The target is a bacterial DUF2867 domain-containing protein, and the sequence used here may be a single domain of it. The site lies mostly on its β-strands, where charged and polar side chains are mixed with tyrosines and a few aliphatic residues. The binder is a 115-residue nanobody. All structures and binding effects here are computed rather than measured, and may be mistaken.

Target sequence: MEHLSYIDEHAIRIDAPRGRVWEGLQGYVDAFLRSAEHSALGGLLGAHPRAGFAVDGVEPEHRLSLAGQHHFSRYELVFELGETRDGGTQLRAQTYADFPGLRGRLYRALVIGTRGHVLATNHILRSVKRQALGSRQR

Starting nanobody: EVQLVESGGGLVQTGDSLRLSCAASGSIDDVVAMAWFRQAPGKQRELVARVTSEGRTNYADFAKVRFTISRDTAKQTVYLQMSSLRPEDTAVYYCAVFTYGNSYWGQGTQVTVSS

Predicted complex (target, then binder):
Amino acid sequence: MEHLSYIDEHAIRIDAPRGRVWEGLQGYVDAFLRSAEHSALGGLLGAHPRAGFAVDGVEPEHRLSLAGQHHFSRYELVFELGETRDGGTQLRAQTYADFPGLRGRLYRALVIGTRGHVLATNHILRSVKRQALGSRQR
Amino acid sequence: EVQLVESGGGLVQTGDSLRLSCAASGSIDDVVAMAWFRQAPGKQRELVARVTSEGRTNYADFAKVRFTISRDTAKQTVYLQMSSLRPEDTAVYYCAVFTYGNSYWGQGTQVTVSS
């Protein structure tokens, strides 16, 4: 991953212990990857893996890396967990990517320039928050 | 809306140093990271350096030795100290601040390094 450029990062604060947030993150990612494995969009983009991402690295309760590529981009999405001072968790999502060639540059403008990836990233963060907090209703 | 304003760019010679500054026009809550990017003509914008809210720093390979990012949390200001400048460092340098769900970008400051 030495040549993928840092794009941005976003985070969400979750009022749950880090271990619970980690379980929520793992559950979300597992469900997403199973759901996306047969995606028509992944096929059209030429995604490798077909689900769009594969787990690339795991540091339990601290870091989860997902990586993938398709015709227009190579990318990595890195989740990191940190404790907040009040005993909650900061879930941080970092985006790394390159966009080779003229086609890659155009694709970058359409996805990054329109902030589409920001919306997708924030959706993931909110979904993990809901899963982590859902087990607190009792 | 909060604006980021870069300053400190200019025309310098190979071997010179510059210090770039970036200040916010108002308060930004829940800062996750601050960063400097650059974009040379005909090239894609690339990271120069980043500092997280916990103080961790990351640098592009070309910047690891010659550049230093720092922040003043009290003033909501991020700095880039650039040393041993080379013609290939010529670019527009952009400041960015990333938060919980938002990102802020400056308009950029030109750095030109003559041989």
């Amino acid at each position: 991953m030495e040549h993928l450029s840092y794009i941005d990062e976003h985070a969400i604060r979750i009022d749950a212990p880090r271990g619970r947030v980690w379980e929520g993150l793992q559950g979300y990612v597992d469900a997403f990857l199973r759901s996306a494995e047969h995606s028509a969009l992944g096929g059209l983009l030429g995604a490798h893996p077909r689900a769009g991402f594969a787990v690339d690295g795991v540091e339990p309760e601290h870091r989860l890396s997902l990586a993938g590529q398709h015709h227009f981009s190579r990318y990595e999405l890195v989740f990191e967990l940190g404790e907040t001072r009040d005993g909650g968790t900061q879930l941080r999502a970092q985006t790394y990517a390159d966009f080779p060639g003229l086609r890659g540059r155009l694709y970058r403008a359409l996805v990054i320039g329109t902030r589409g990836h920001v919306l997708a990233t924030n959706h993931i963060l909110r979904s993990v928050k809901r899963q982590a907090l859902g087990s607190r209703q009792r | 809306e909060v604006q980021l304003v870069e300053s400190g760019g200019g025309l310098v010679q190979t071997g010179d140093s510059l210090r770039l500054s970036c200040a916010a026009s108002g308060s930004i809550d829940d800062v996750v990271a601050m960063a400097w990017f650059r974009q040379a003509p005909g090239k894609q914008r690339e990271l120069v350096a980043r500092v997280t809210s916990e103080g961790r720093t990351n640098y592009a390979d070309f910047a690891k030795v010659r550049f230093t990012i720092s922040r003043d949390t009290a003033k909501q200001t991020v700095y880039l100290q650039m040393s041993s400048l080379r013609p290939e460092d010529t670019a527009v340098y952009y400041c960015a601040v990333f938060t919980y769900g938002n990102s802020y970008w400056g308009q950029g400051t030109q750095v030109t390094v003559s041989s």

In the starting model, the binder's CDR2 supplies salt bridges from R50 to target E9, from E54 to target R92 and from R56 to target E80. In CDR3, Y100 rests against target A11, R13 and Q90, while framework residues F37 and L47 meet target Y6. Each step mutates the template, meaning the best design so far, which is initially the starting nanobody.

Step 1 is D30→Y + G101→L. In CDR1, D30 forms a salt bridge with target R13, and in CDR3, G101 only grazes target H10, V118 and N122. The mutant should bind the target far less avidly than the template, and it is dropped. It cannot be placed reliably on the target, so its contacts are unknown. Losing the charge pair could be responsible, as could fitting a leucine where there was no side chain.

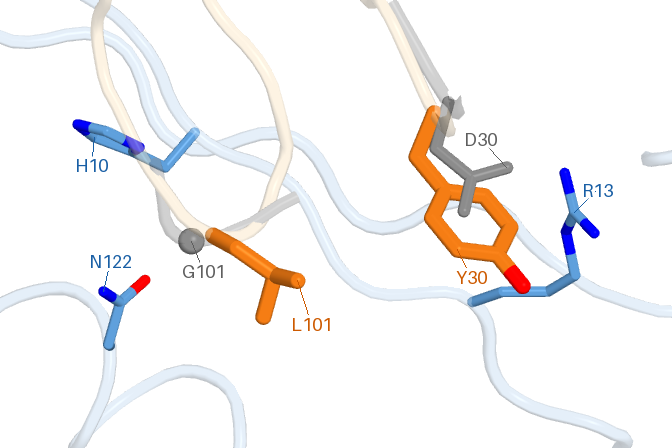
D30→Y and G101→L overlaid on the template's pose near target H10, R13 and N122, with old side chains gray, new ones orange and target residues blue. Throughout, dashed lines are the polar contacts of just the one model drawn; the description keeps to bonds found in a majority of the models.

Step 2 is S53→Y + N58→Q, both in CDR2. S53 brushes target Q90 and R92, and N58 has no lasting partner. The predicted change in binding is an increase, and this variant becomes the template. Y53 lies against target T84, and Q58 hydrogen-bonds to target Y96. The longer side chains plausibly reach surface that the shorter ones miss, but the whole binder also shifts. V32 gains contact with target Q90, R50 meets target Q94, and R56 pairs with target E59. In exchange, V32 loses its backbone hydrogen bond to target R92, A33 its packing against target E9, and Q44 its hydrogen bond to target R108. This step alone cannot assign the gain to either mutation.

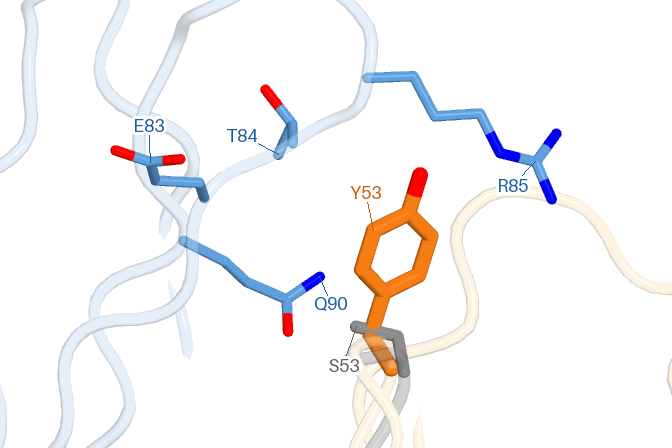
S53→Y near target E83, T84, R85 and Q90, with the earlier binder overlaid on the new pose.

Step 3 is F98→N in CDR3, where the phenylalanine sits against target Y6. In the model, the variant looks like a better binder than the template, and N98 is carried forward. The asparagine hydrogen-bonds to both the backbone and the side chain of target E9. A small amide that satisfies these polar groups appears to be worth more here than the aromatic contact it replaces.

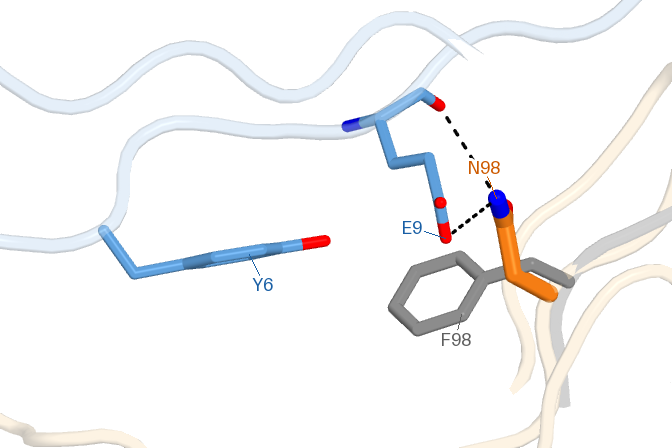
F98→N with target Y6 and E9.

Step 4 is V32→Q + R50→L + Q58→F. V32 in CDR1 touches target A11, Q90 and R92. R50 forms salt bridges with target E9 and E80, lies against Q94 and sits near the like-charged R92. Binder Q58 hydrogen-bonds to target Y96. This mutant is expected to bind far less avidly, so the template stays. No dependable binding mode emerges. Hydrophobic residues at 50 and 58 cannot maintain those polar interactions, which is a likely cost, though the longer Q32 may contribute.

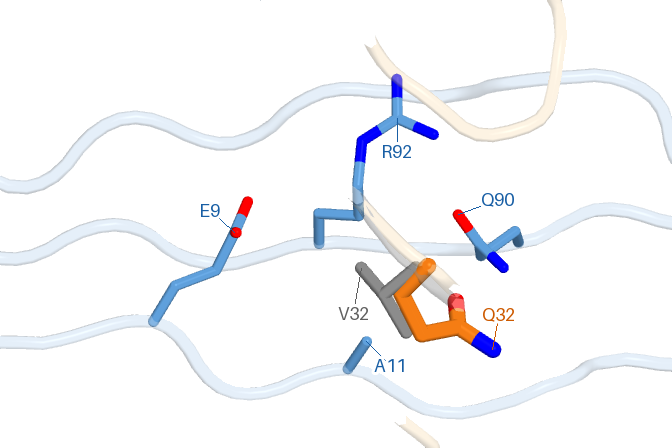
V32→Q overlaid on the template's pose, with target E9, A11, Q90 and R92.

Step 5 is V31→H + E54→T + Y100→N, one mutation in each CDR. The V31 backbone hydrogen-bonds to target Q90, and E54 pairs with target R92. Y100 covers target A11, I12, R13 and Q90 and hydrogen-bonds to the last of these. The computed effect on binding is a large decrease, and nothing is kept. The model finds no settled complex. Removing both a salt bridge and a broad aromatic contact may explain this.

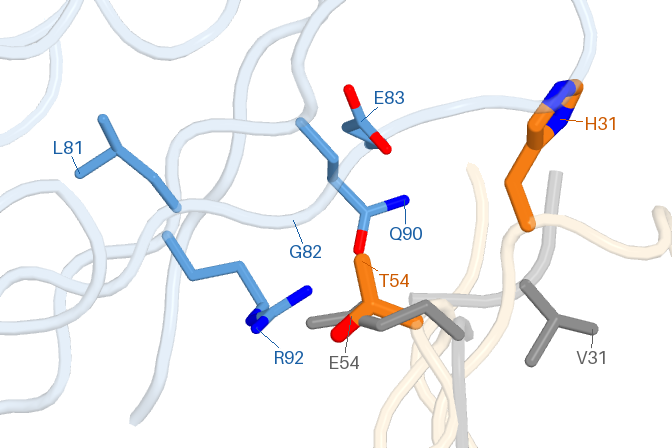
E54→T and V31→H overlaid on the template's pose, with target G82, Q90 and R92 among their neighbors.

Step 6 is S103→N, at a CDR3 position with no persistent target contact. The variant looks like a worse binder than the template in the prediction, and it is set aside. N103 gains a hydrogen bond to the backbone of target E9, while binder N98 loses its bond to that glutamate's side chain. The two asparagines may compete around one residue, an exchange that seems not to pay on this template.

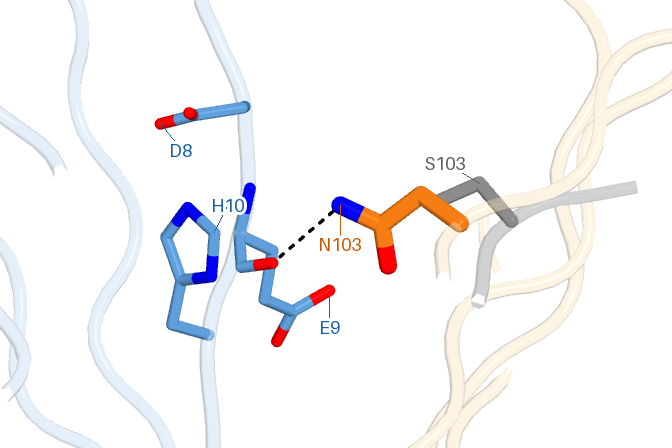
S103→N with target D8, E9 and H10.

Step 7 is R50→N + E54→R + Y100→F. R50 bridges target E9 and E80, E54 pairs with target R92, and Y100 packs and hydrogen-bonds at target Q90. The mutant should bind far less avidly than the template and is discarded. Its position on the target is uncertain. Charge is a plausible cause, since the target's two glutamates lose their partner and its R92 would face another arginine. Phenylalanine also lacks the tyrosine's hydroxyl.

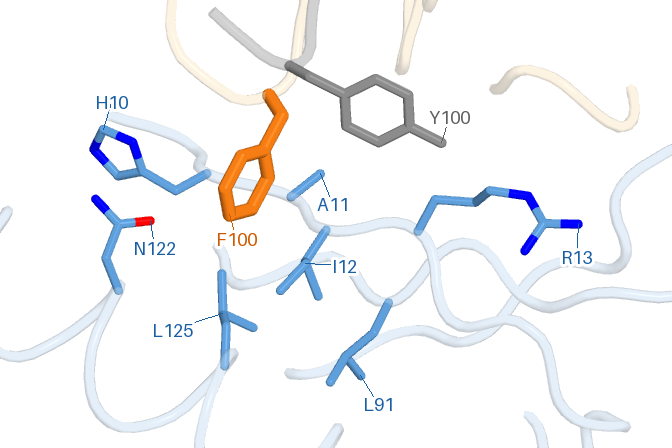
Y100→F overlaid on the template's pose, with target residues including H10, A11, I12 and R13.

Step 8 is T52→V + E54→Y + Y100→R. In CDR2, T52 leans on target R92 and E54 balances its charge, while Y100 spans target A11 to R13. Predicted binding falls sharply, and the template is unchanged. With no trustworthy pose, the reason can only be inferred: target R92 loses its acidic partner, and an arginine at 100 would bring positive charge beside target R13.

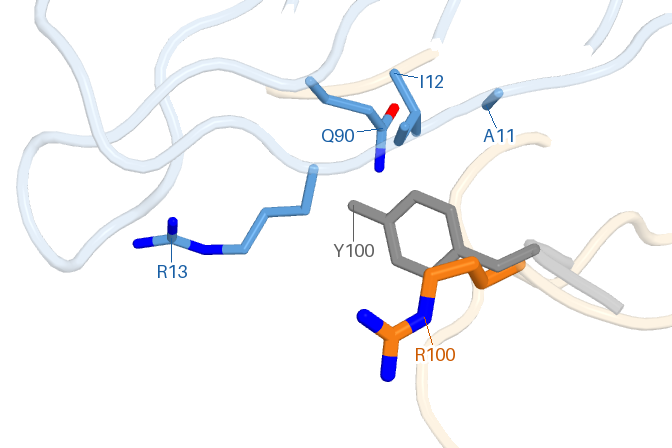
Y100→R overlaid on the template's pose, with target A11, I12, R13 and Q90.

Step 9 is Y100→W alone, replacing the ring that lies over target A11, I12 and R13 and hydrogen-bonds to Q90. As modelled, the variant looks like a far worse binder, so the tyrosine stays. No convincing complex is found. This single mutation suggests that being aromatic is not enough at 100. The larger indole may not fit, and it cannot put a polar group where the hydroxyl sits.

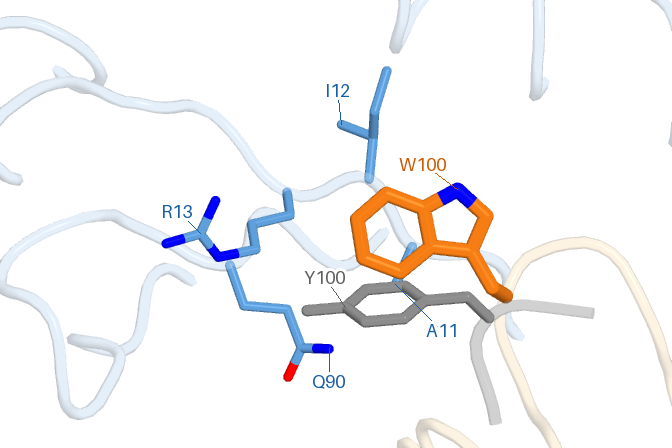
Y100→W with target A11, I12, R13 and Q90.

Step 10 is Y53→S, restoring the starting residue. In the current template, Y53 rests on target T84 and hydrogen-bonds to R85 in the adjoining target loop. The mutant is predicted to bind less avidly and is not kept. S53 hydrogen-bonds to target Q90 instead, which apparently does not make up for the lost reach. This supports a contribution from the tyrosine itself in step 2.

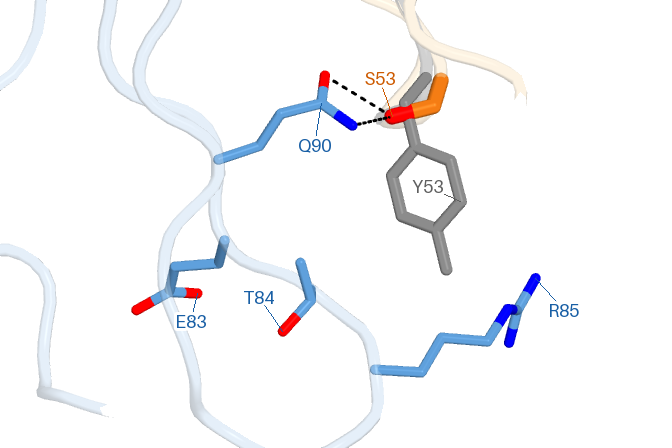
Y53→S with target E83, T84, R85 and Q90.

Step 11 is Y53→E + R56→Y. Y53 contacts target T84 and R85, and R56 forms a salt bridge with target E59. The predicted change is a large loss of binding, and the template stands. E53 makes a salt bridge with target R85, while Y56 only skims target R63 and E80. The new charge pair seems too little to repay the loss of both the ring's packing and the old bridge.

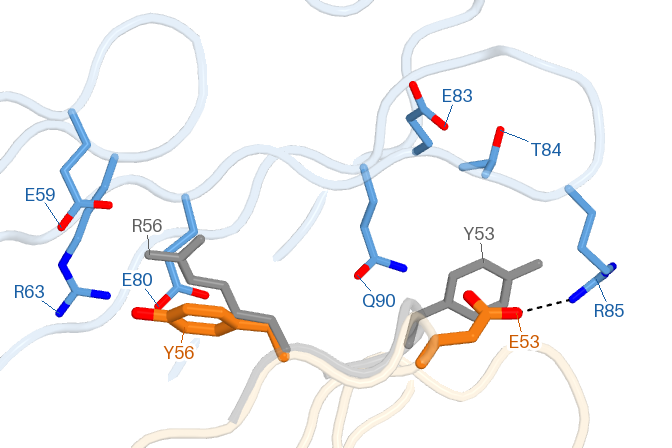
Y53→E and R56→Y with target residues including E59, R63, E80, T84 and R85.

Step 12 is R50→Y + Y100→F. R50 pairs with target E9 and E80, and Y100 adds a hydrogen bond with target Q90 to its packing. The variant looks like a much poorer binder in the model and is dropped. It has no well-defined placement. Phenylalanine keeps the ring without the hydroxyl, and tyrosine at 50 offers the glutamates no charge, so either loss could matter.

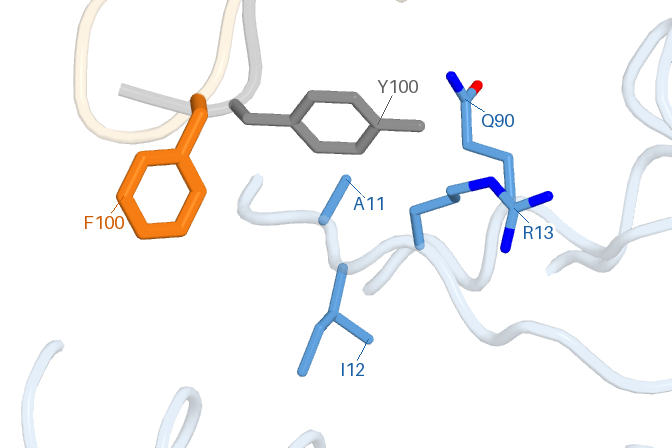
Y100→F overlaid on the template's pose, with target A11, I12, R13 and Q90.

Step 13 is R50→Y + Q58→Y + N98→H. R50 and N98 both engage target E9, R50 also reaches target E80, and Q58 bonds to target Y96. The mutant should bind far less avidly than the template, which is retained. The model cannot say where it would sit. Three rigid rings probably struggle to reproduce the polar network around target E9 and Y96.

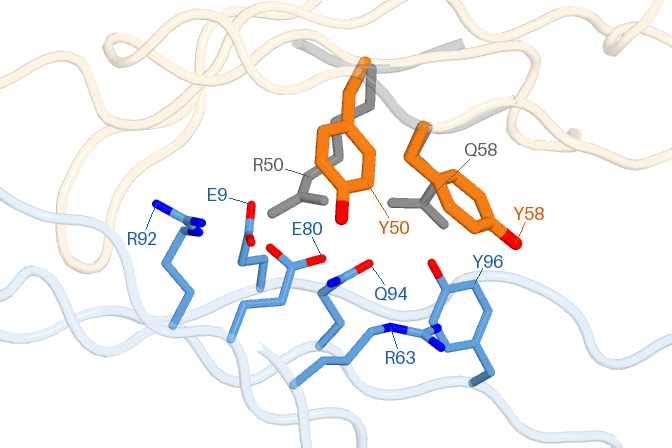
R50→Y and Q58→Y overlaid on the template's pose, with target residues including E9, E80, Q94 and Y96.

Step 14 is V31→I + R50→F + Y100→R. V31 bonds to target Q90 through its backbone, R50 bridges target E9 and E80, and Y100 lies against target R13 and its neighbors. Computed binding drops steeply, and none of the three is adopted. The complex is unresolved. Isoleucine could in principle keep a backbone bond, so the charge removed at 50 and the charge added at 100 are the likelier causes.

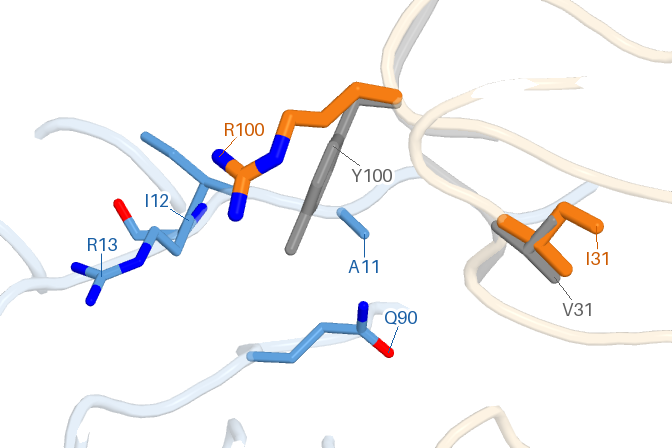
Y100→R and V31→I overlaid on the template's pose, with target A11, I12, R13 and Q90.

Step 15 is A33→R + R50→K + N98→K. All three positions face target E9: A33 in CDR1 touches it lightly, R50 forms a salt bridge and N98 hydrogen-bonds. By prediction, the variant looks like a far worse binder, and the template stays. No reliable pose is available to explain why. Three positive side chains may crowd and repel one another close to target R92, and lysine may not span two glutamates as arginine does.

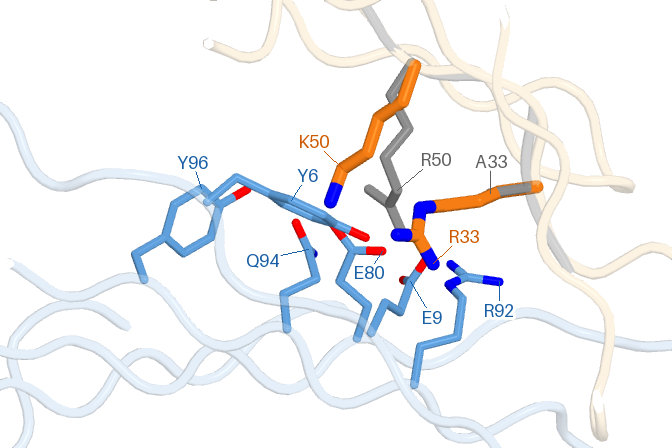
R50→K and A33→R overlaid on the template's pose, with target residues including Y6, E9, E80 and R92.

Step 16 is V32→T + M34→E + S103→N. V32 lies against target A11, Q90 and R92, while M34 in CDR1 and S103 make no consistent target contact. The mutant is expected to bind more avidly, and it becomes the template. T32 keeps the contacts with target A11 and Q90, and E34 has no regular partner on the target. N103 again bonds to the backbone of target E9, and N98 again loses its bond to that side chain, though it now packs against the residue. Binder Y53 also gains contact with target Q90. Since S103→N alone is unfavorable in step 6, one or both CDR1 mutations probably make the difference, perhaps by adjusting how the loops sit. The contacts do not settle how.

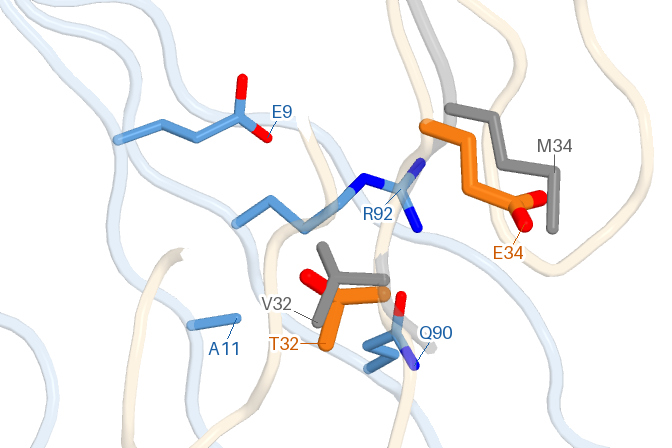
V32→T and M34→E with target E9, A11, Q90 and R92.

Step 17 is R50→V + E54→N. R50 pairs with target E9 and E80, while E54 pairs with target R92 and touches G82. The predicted change in binding is a large decrease, so the template is kept. The variant finds no clear seat on the target, plausibly because two neutral residues remove the complementary charges at the center of the CDR2 interface.

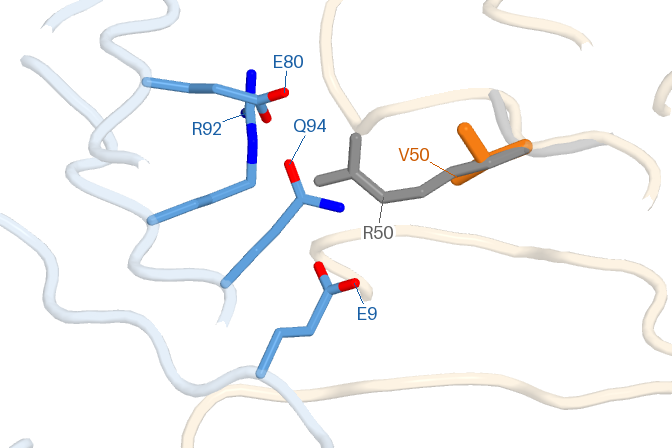
R50→V overlaid on the template's pose, with target E9, E80, R92 and Q94.

The best design is the one from step 16, carrying V32→T + M34→E + S53→Y + N58→Q + F98→N + S103→N. It is predicted to bind far better than the starting nanobody, and its interface is modelled with confidence.

Final sequence: EVQLVESGGGLVQTGDSLRLSCAASGSIDDVTAEAWFRQAPGKQRELVARVTYEGRTQYADFAKVRFTISRDTAKQTVYLQMSSLRPEDTAVYYCAVNTYGNNYWGQGTQVTVSS

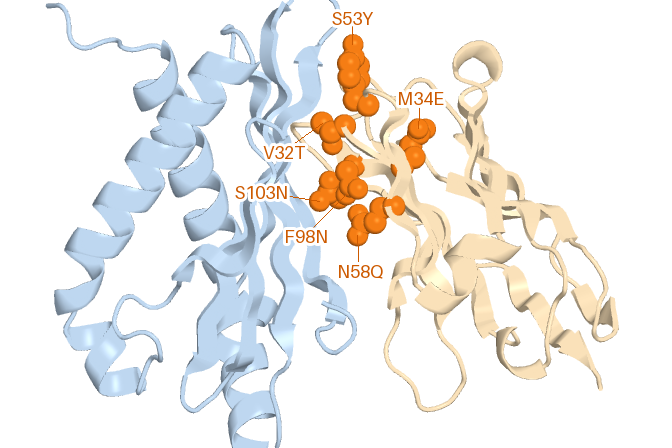
The final complex, with the target pale blue, the binder pale orange and the side chains that differ from the start as orange spheres.

For this target, the predictions favor a CDR2 that matches the mixed charges of the strands: R50 for target E9 and E80, E54 for target R92, and R56 for target E59. Every variant that replaces one of these is predicted to bind far worse, although each also carries other mutations. They favor tyrosine at 100, lying over target A11, I12 and R13 and bonding to Q90, and tyrosine at 53, reaching target T84. Single mutations support both rings.

Around these positions, the predictions favor neutral polar side chains. The clearest case is asparagine over phenylalanine at 98, beside target E9. Q58 at target Y96, T32 at target A11 and Q90, and N103 at the target E9 backbone are supported only in combination, as is E34 away from the contacts. The things to avoid are tryptophan at 100, serine at 53, N103 added alone, extra positive charge crowded around target E9, and sets of mutations that trade the CDR2 salt bridges for hydrophobic or aromatic bulk.